Interviewer: The target is a bacterial protein, the putative L-lactate dehydrogenase operon regulatory protein: MADDPDYSFDILEARYAIEASTAWHAAMRATPGDKEKIQLCFEATLSEDPDIASQADVRFHLAIAEASHNIVLLQTMRGFFDVLQSSVKHSRQRMYLVPPVFSQLTEQHQAVIDAIFAGDADGARKAMMAHLSFVHTTMKRFDERSGSPRTDYPPAR

The starting design is a 93-residue minibinder: ESYYRRILRVLKRLFKYLVEQNKSGKSNKKKIARQLGGLFAFAIYLAQENDDDNDEIAKFIEEILQYFEDNDFDYDDDFEELLEYFRRNFRRR

A model of the two together, with the target as the first chain:
């Protein structure tokens, strides 16, 4: 179940819908304490240890869900990560080991933070969707078998 | 096929997996309860995002709740809050 690539992609698609909403609501509802926790989680994603960075990535997304102050959204996100814990960690570790990808993830996380802290709900949603689209495209490239990579990234939004 | 239909199929597969994990006794029962709570929350989300009354989503929500009751899972405060949210927003169809 957790090792099925198609299953992981289906969950990632579900995350688009949920995390667009968590980012949007977090921009409107984050308390100063929420912002501090989001910032600390982001800083932990900068670790040189891919295990630490990938776990911090999970906590970063959960901190945004907490900042949405919506129990349905938060519990959905907790369920996703709890069910897929090893699969999600493994996929993110692979990404954190590739320097151009690591840099892109960091820039995307910063863009989400900037929008949330500015109270820019539409901007936060767009930044989160762009980030998850990048994750989706990157995971597909890592799973390619033919050696003929799909070079197109998702269109910027 | 609609986005919600694809996602619902994924959630149903997850539910069957969690049921099998619970029956096997190999997984911590509190962990399974938390995971089932996440499925319940997402099913509620799908029902809210689908303005058309979708009997399949509603049936799945009730199936999860029935499984919780039949298997004597301990509810934590977060699940109780989510259940109250569901009852308040969906109890009169």
């Amino acid at each position: 179940m957790a090792d099925d690539p198609d299953y992981s992609f289906d969950i990632l698609e579900a995350r688009y819908a949920i995390e667009a909403s968590t980012a949007w609501h977090a921009a409107m509802r984050a308390t100063p304490g929420d912002k501090e926790k989001i910032q600390l989680c982001f800083e932990a994603t900068l670790s040189e240890d891919p295990d630490i960075a990938s776990q911090a990535d999970v906590r970063f997304h959960l901190a945004i869900a907490e900042a949405s102050h919506n129990i349905v959204l938060l519990q959905t996100m907790r369920g996703f990560f709890d069910v897929l814990q090893s699969s999600v960690k493994h996929s993110r570790q692979r990404m954190y080991l590739v320097p151009p990808v690591f840099s892109q993830l960091t820039e995307q996380h910063q863009a989400v933070i900037d929008a949330i802290f500015a109270g820019d709900a539409d901007g936060a949603r767009k930044a989160m969707m762009a980030h998850l689209s990048f994750v989706h495209t990157t995971m597909k490239r890592f799973d390619e078998r033919s050696g003929s990579p799909r070079t197109d990234y998702p269109p910027a939004r | 096929e609609s986005y919600y239909r694809r996602i619902l199929r994924v959630l149903k597969r997850l539910f069957k997996y969690l049921v099998e994990q619970n029956k096997s006794g190999k997984s911590n029962k509190k962990k399974i309860a938390r995971q089932l709570g996440g499925l319940f929350a997402f099913a509620i989300y799908l029902a809210q995002e689908n303005d058309d009354d979708n009997d399949e989503i509603a049936k799945f929500i009730e199936e999860i709740l029935q499984y919780f009751e039949d298997n004597d899972f301990d509810y934590d405060d977060d699940f109780e809050e989510l259940l109250e949210y569901f009852r308040r927003n969906f109890r009169r169809r």

How does it sit?

Designer: Every structure and binding change here is computed, not measured. Binder helix 1 lies along target Tyr7, Asp10 and Glu13. Helix 2 sets Phe42 among target Ala14, Ile18, Thr76 and Phe80, while helix 4 covers target Ile71, Val72 and Gln75.

Interviewer: In helix 1, Val10 and Arg13 meet target Tyr7 and Asp10, and Tyr17 touches target Met1. True or false: V10I, R13K and Y17R would cost some binding.

Designer: False; predicted binding is retained, and the start remains the incumbent, our best so far. Ile10 touches target Asp10 and Glu13, Lys13 keeps a salt bridge to that aspartate, and Arg17 pairs with target Asp4 and Asp10. Losses elsewhere, including binder Tyr3's hydrogen bond, may offset the gains.

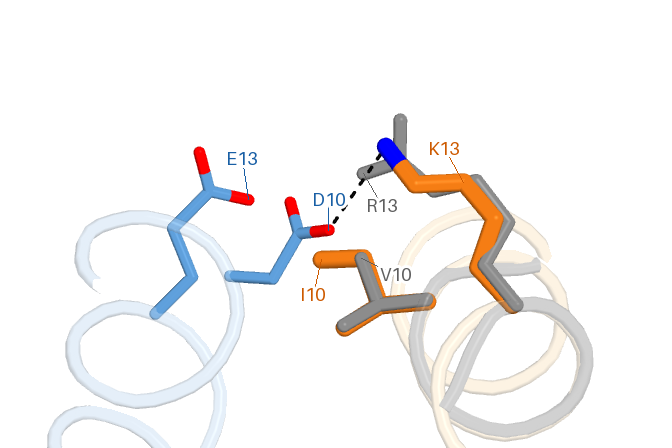
V10I and R13K near target Asp10 and Glu13, the old binder overlaid on the new pose, with old side chains gray, new ones orange and target residues blue. Each close-up shows one of several predicted models, with close polar atoms joined by dashes; some don't hold up in repeat predictions, and the text doesn't count them.

Interviewer: Binder Ala41 rests against target Gln75 and Thr76, and Tyr85 against target Val72. Could A41T and Y85A, with V10W, cost some grip?

Designer: Yes, the predicted grip loosens. This mutant cannot be placed reliably, so crowding by the larger side chains and loss of the tyrosine's contact are only possibilities.

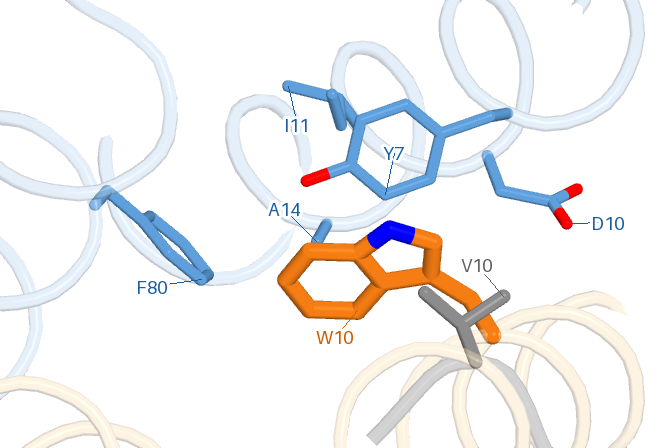
V10W beside target Tyr7, Asp10 and Phe80.

Interviewer: Binder Tyr3 touches target Glu13 and Ala17, hydrogen-bonding to the glutamate's backbone. Rate Y3I with V10I: helps, hurts, or neutral?

Designer: Neutral, by prediction, so neither is kept. Ile3 only grazes target Glu13, and Ile10 has the same partners as valine. The tyrosine's hydrogen bond looks dispensable.

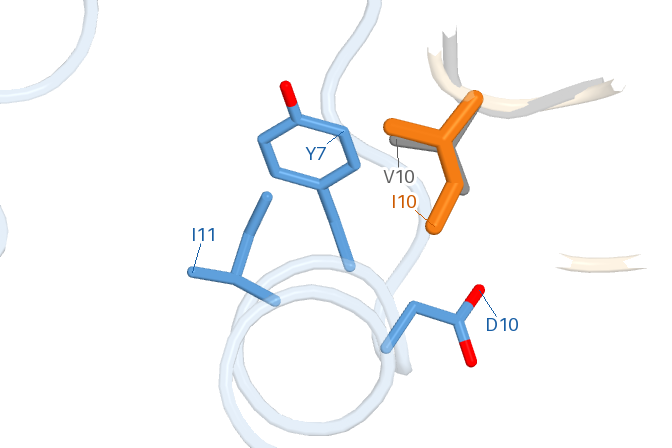
V10I beside target Tyr7, Asp10 and Ile11.

Interviewer: Binder Ala41 and Phe42 both lean on target Thr76. What would you expect from A41F with F42M?

Designer: Expect weaker binding, likely. The pose is uncertain, but a ring may not fit where alanine sat, and flexible methionine may be a poor substitute for phenylalanine.

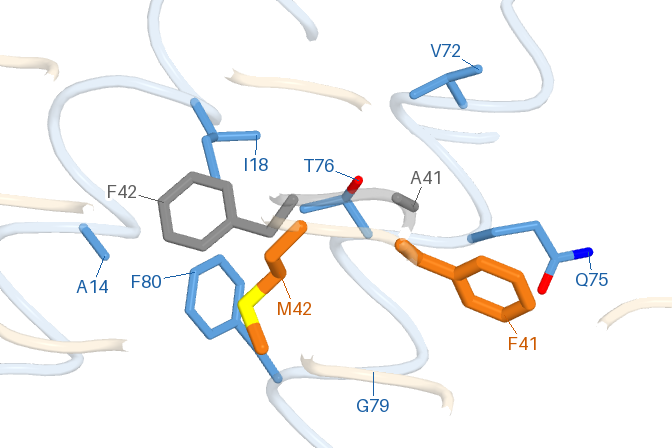
A41F and F42M among target Ile18, Gln75, Thr76 and Phe80.

Interviewer: Binder Gln35 and Tyr45 hydrogen-bond to the target backbone at Asp82 and Ala17 respectively, and Leu82 covers target Ile71, Val72 and Gln75. True or false: Q35A, Y45D and L82F would cost binding.

Designer: True, the prediction is a loss, with no dependable pose. Aspartate would plausibly be unwelcome beside nonpolar target Ile18 and Leu73, though any of these replacements could contribute.

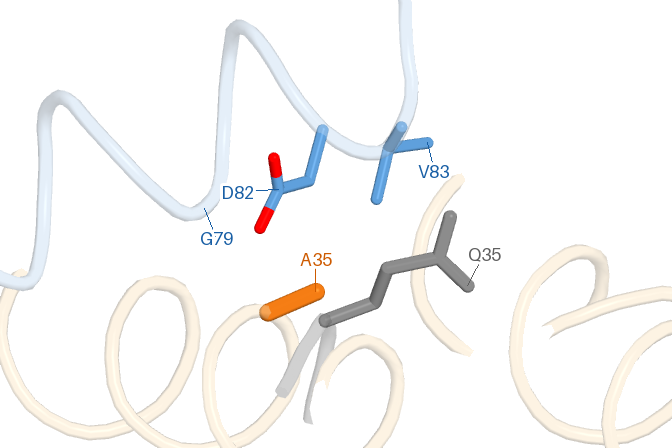
Q35A near target Gly79, Asp82 and Val83.

Interviewer: Could F42L alone, replacing the ring that meets target Ile18 and Phe80, loosen the grip?

Designer: Yes, the modelled grip loosens. Leucine's placement is unclear, but this mutant isolates the position. Being hydrophobic is apparently insufficient, and the ring's size and flat shape probably matter.

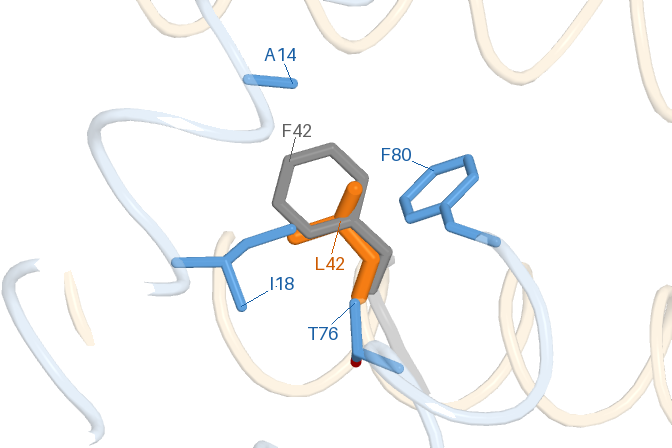
F42L among target Ala14, Ile18, Thr76 and Phe80.

Interviewer: Binder Leu14 touches target Tyr7. How would you rate L14F together with F42L?

Designer: It hurts predicted binding and leaves the pose unsettled. A ring added on helix 1 does not appear to compensate for the one removed from helix 2.

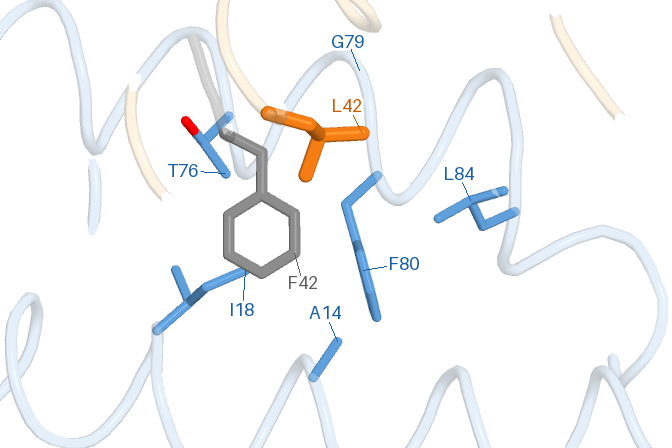
F42L with target Ile18, Gly79, Phe80 and Leu84.

Interviewer: Binder Arg6 forms a salt bridge with target Glu13, and Tyr17 reaches target Met1. What about R6F, Y17I and F42L?

Designer: Expect weaker binding. No trustworthy contacts emerge. F42L could account for the loss by itself, so the cost of removing arginine's charge is unknown.

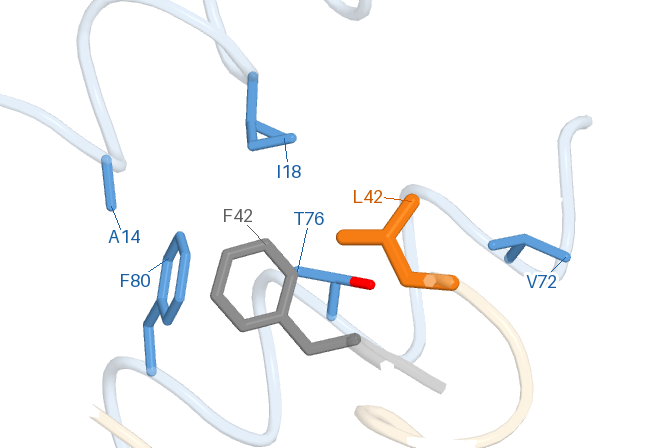
F42L with target Ala14, Ile18, Val72 and Phe80.

Interviewer: True or false: R6E with F42M, changing that same salt bridge and ring, would cost binding.

Designer: True, computed binding falls. Without a reliable pose I can only infer that Glu6 repels target Glu13, that methionine fits poorly, or both.

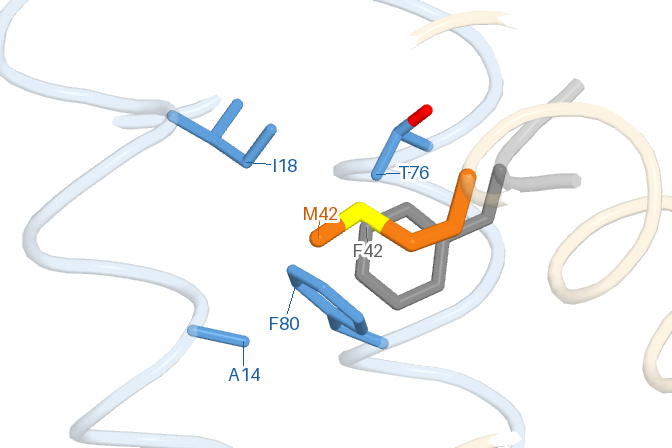
F42M among target Ala14, Ile18, Thr76 and Phe80.

Interviewer: Binder Arg13 pairs with target Asp10, while Phe42 and Tyr45 share target Ile18. Could R13I, F42W and Y45I cost some grip?

Designer: Yes, the predicted hold weakens, and the arrangement is uncertain. Tryptophan may be too bulky despite being aromatic, but the other replacements cloud that reading.

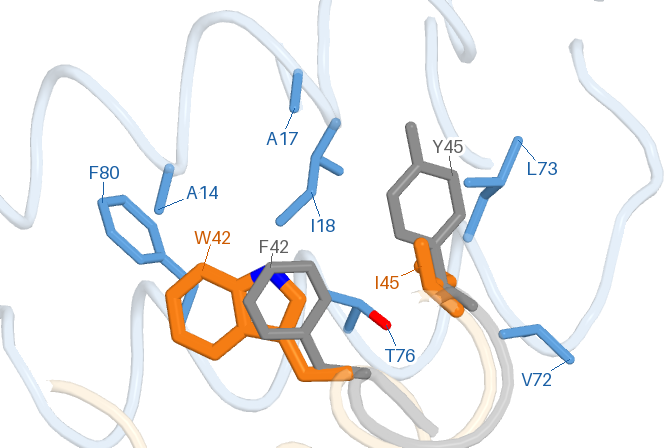
F42W and Y45I near target Ala17, Ile18, Leu73 and Phe80.

Interviewer: Binder Tyr3, Gln35 and Leu82 meet target Glu13, Asp82 and Ile71 respectively. Rate Y3D, Q35E and L82N.

Designer: They hurt, by prediction, and no clear pose emerges. Possibly the new acids repel the target's acids, or polar asparagine spoils a hydrophobic contact.

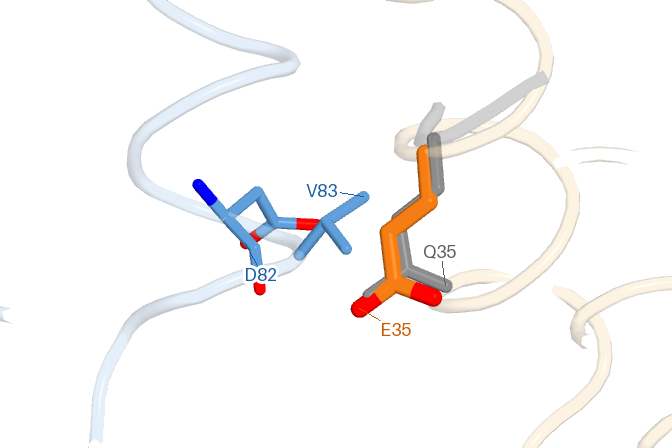
Q35E near target Asp82 and Val83, with the mutant overlaid on the earlier design's pose.

Interviewer: What would you expect from R13K and Y45F, where arginine pairs with target Asp10 and tyrosine bonds to target Ala17's backbone?

Designer: Expect stronger binding, probably; this becomes the incumbent. Lys13 touches target Tyr7 without the salt bridge, Phe45 keeps target Ala17, Ile18 and Leu73, and binder Tyr85 gains target Ile71. That nonpolar patch may prefer a ring without a hydroxyl, although neither replacement is isolated.

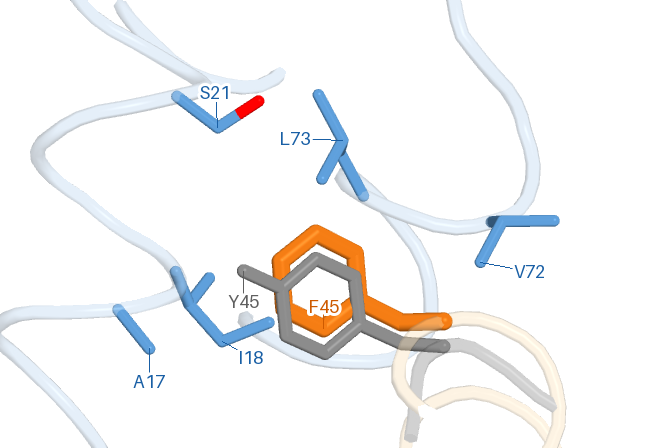
Y45F beside target Ala17, Ile18, Ser21 and Leu73.

Interviewer: In this incumbent, Val10 touches only target Asp10. True or false: V10L would cost binding.

Designer: False; it makes a large predicted gain and is carried forward. Leu10 reaches target Tyr7 and Phe80 as well as Asp10, though binder Leu82 loses target Gln75. Leucine branches farther from the backbone than valine or isoleucine, which probably gives it reach without tryptophan's bulk.

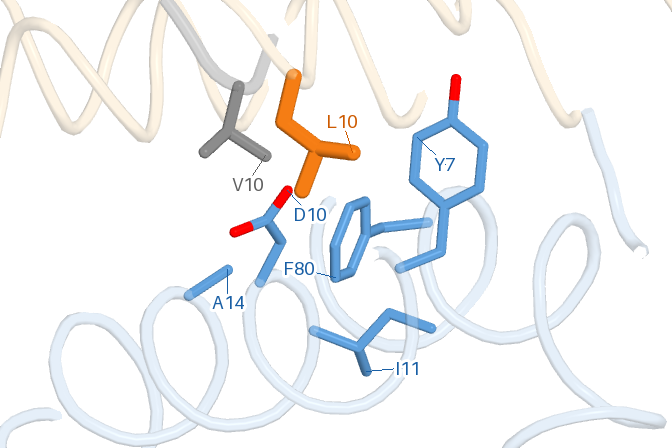
V10L among target Tyr7, Asp10, Ile11 and Phe80.

Interviewer: In binder helix 2, Arg34 forms a salt bridge with target Asp82, and Ala41 meets target Gln75 and Thr76. Could R34H with A41Y loosen the grip?

Designer: Yes, the predicted grip loosens greatly, and both are dropped. The pose is unreliable, but each mutant we have seen enlarging Ala41 fares worse, suggesting little room there. Losing the arginine could also contribute.

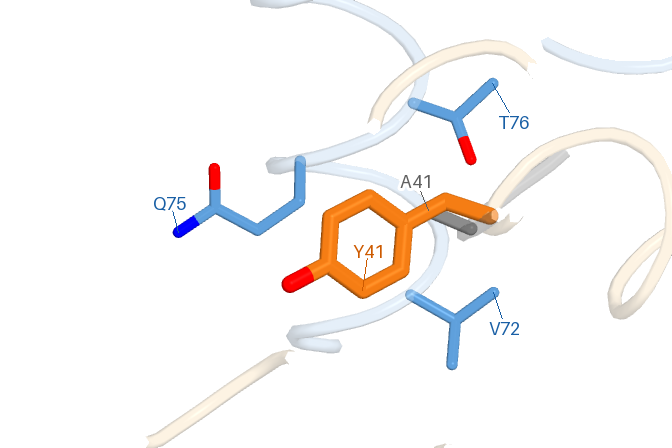
A41Y beside target Val72, Gln75 and Thr76.

Interviewer: Binder Tyr3 now bonds to target Ala17's backbone, while Glu20, also in helix 1, has no lasting target contact. Rate Y3K with E20R: helps, hurts, or neutral?

Designer: The pair helps predicted binding, and both join the incumbent. Lys3 lies against target Glu13, and Arg20 finds no regular partner. Binder Leu10 gains target Ile11, while Tyr85 loses target Ile71. These contacts hardly explain the gain; added positive charge may suit this acidic surface.

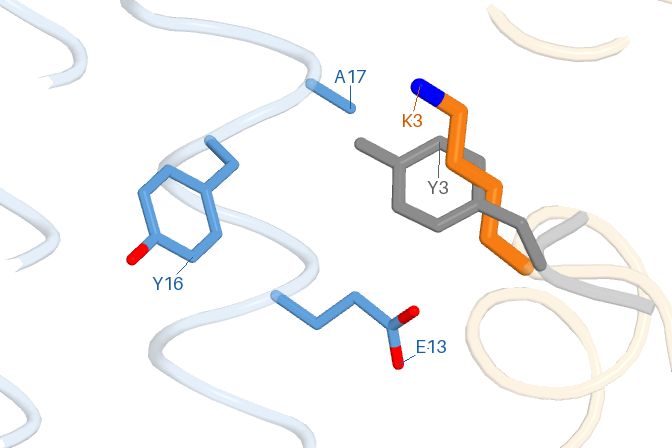
Y3K near target Glu13, Tyr16 and Ala17.

Interviewer: Binder Lys3 touches target Glu13, Arg34 pairs with target Asp82, and Asp78 bonds to target Gln75 and Arg78. What would you expect from K3V, R34L and D78N?

Designer: Expect stronger binding; all are carried forward. Val3 keeps target Glu13, Leu34 lies along target Arg78 and Asp82, and Asn78 simply touches target Gln75. Binder Lys31 takes over the bridge to target Asp82, while Leu10 and Leu14 meet target Phe80. The added packing may outweigh the lost polar bonds.

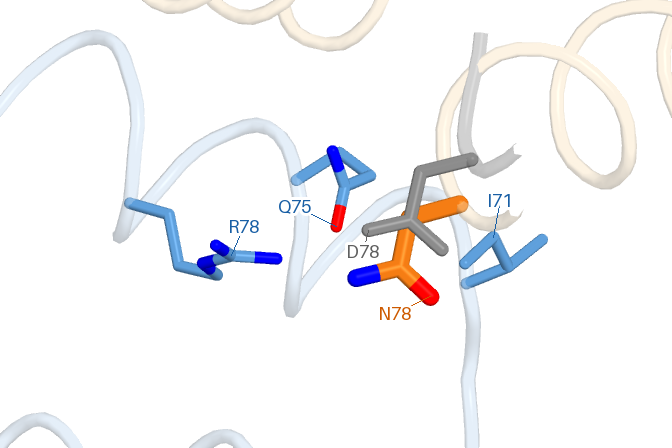
D78N near target Ile71, Gln75 and Arg78.

Interviewer: Binder Leu10 touches target Tyr7, Asp10 and Phe80, while Tyr75, in a binder loop, has no stable target partner. True or false: L10I with Y75I would cost binding.

Designer: True, predicted binding drops, so the incumbent stays. Ile10 retains only target Asp10, and binder Lys31 loses its salt bridge. That fits leucine's better reach, though Y75I may contribute.

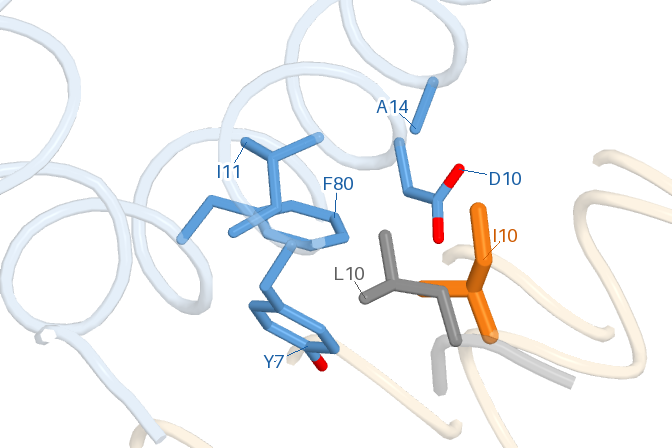
L10I among target Tyr7, Asp10 and Phe80.

Interviewer: Which design is best overall?

Designer: The one carrying Y3V, V10L, R13K, E20R, R34L, Y45F and D78N, predicted to bind far better than the start, with a confidently modelled interface: ESVYRRILRLLKKLFKYLVRQNKSGKSNKKKIALQLGGLFAFAIFLAQENDDDNDEIAKFIEEILQYFEDNDFDYDDNFEELLEYFRRNFRRR

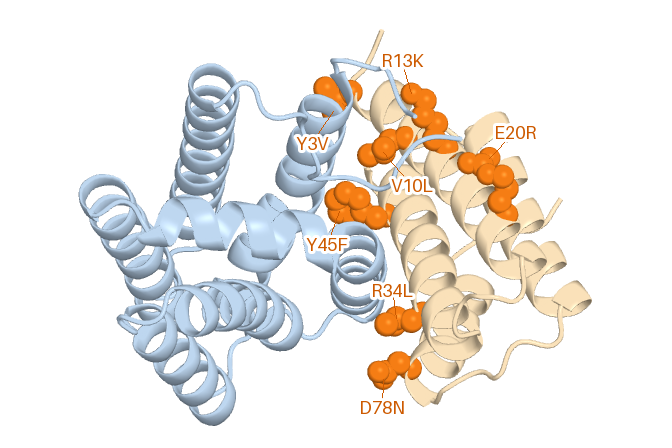
The final complex, target pale blue and binder pale orange, with side chains that differ from the start as orange spheres.

Interviewer: What does this target want from a binder?

Designer: The predictions favor well-fitted hydrophobic side chains: leucine at binder position 10 reaching target Tyr7 and Phe80, phenylalanine at 42 against target Ile18 and Phe80, and probably phenylalanine at 45 and a small residue at 41. Binder Leu82 and Tyr85 cover target Ile71 and Val72, while binder Arg6 and Lys31 pair with target Glu13 and Asp82. The predictions disfavor replacing Phe42 and, less certainly, bulk at 41, other shapes at 10, and new acids facing acidic or nonpolar patches.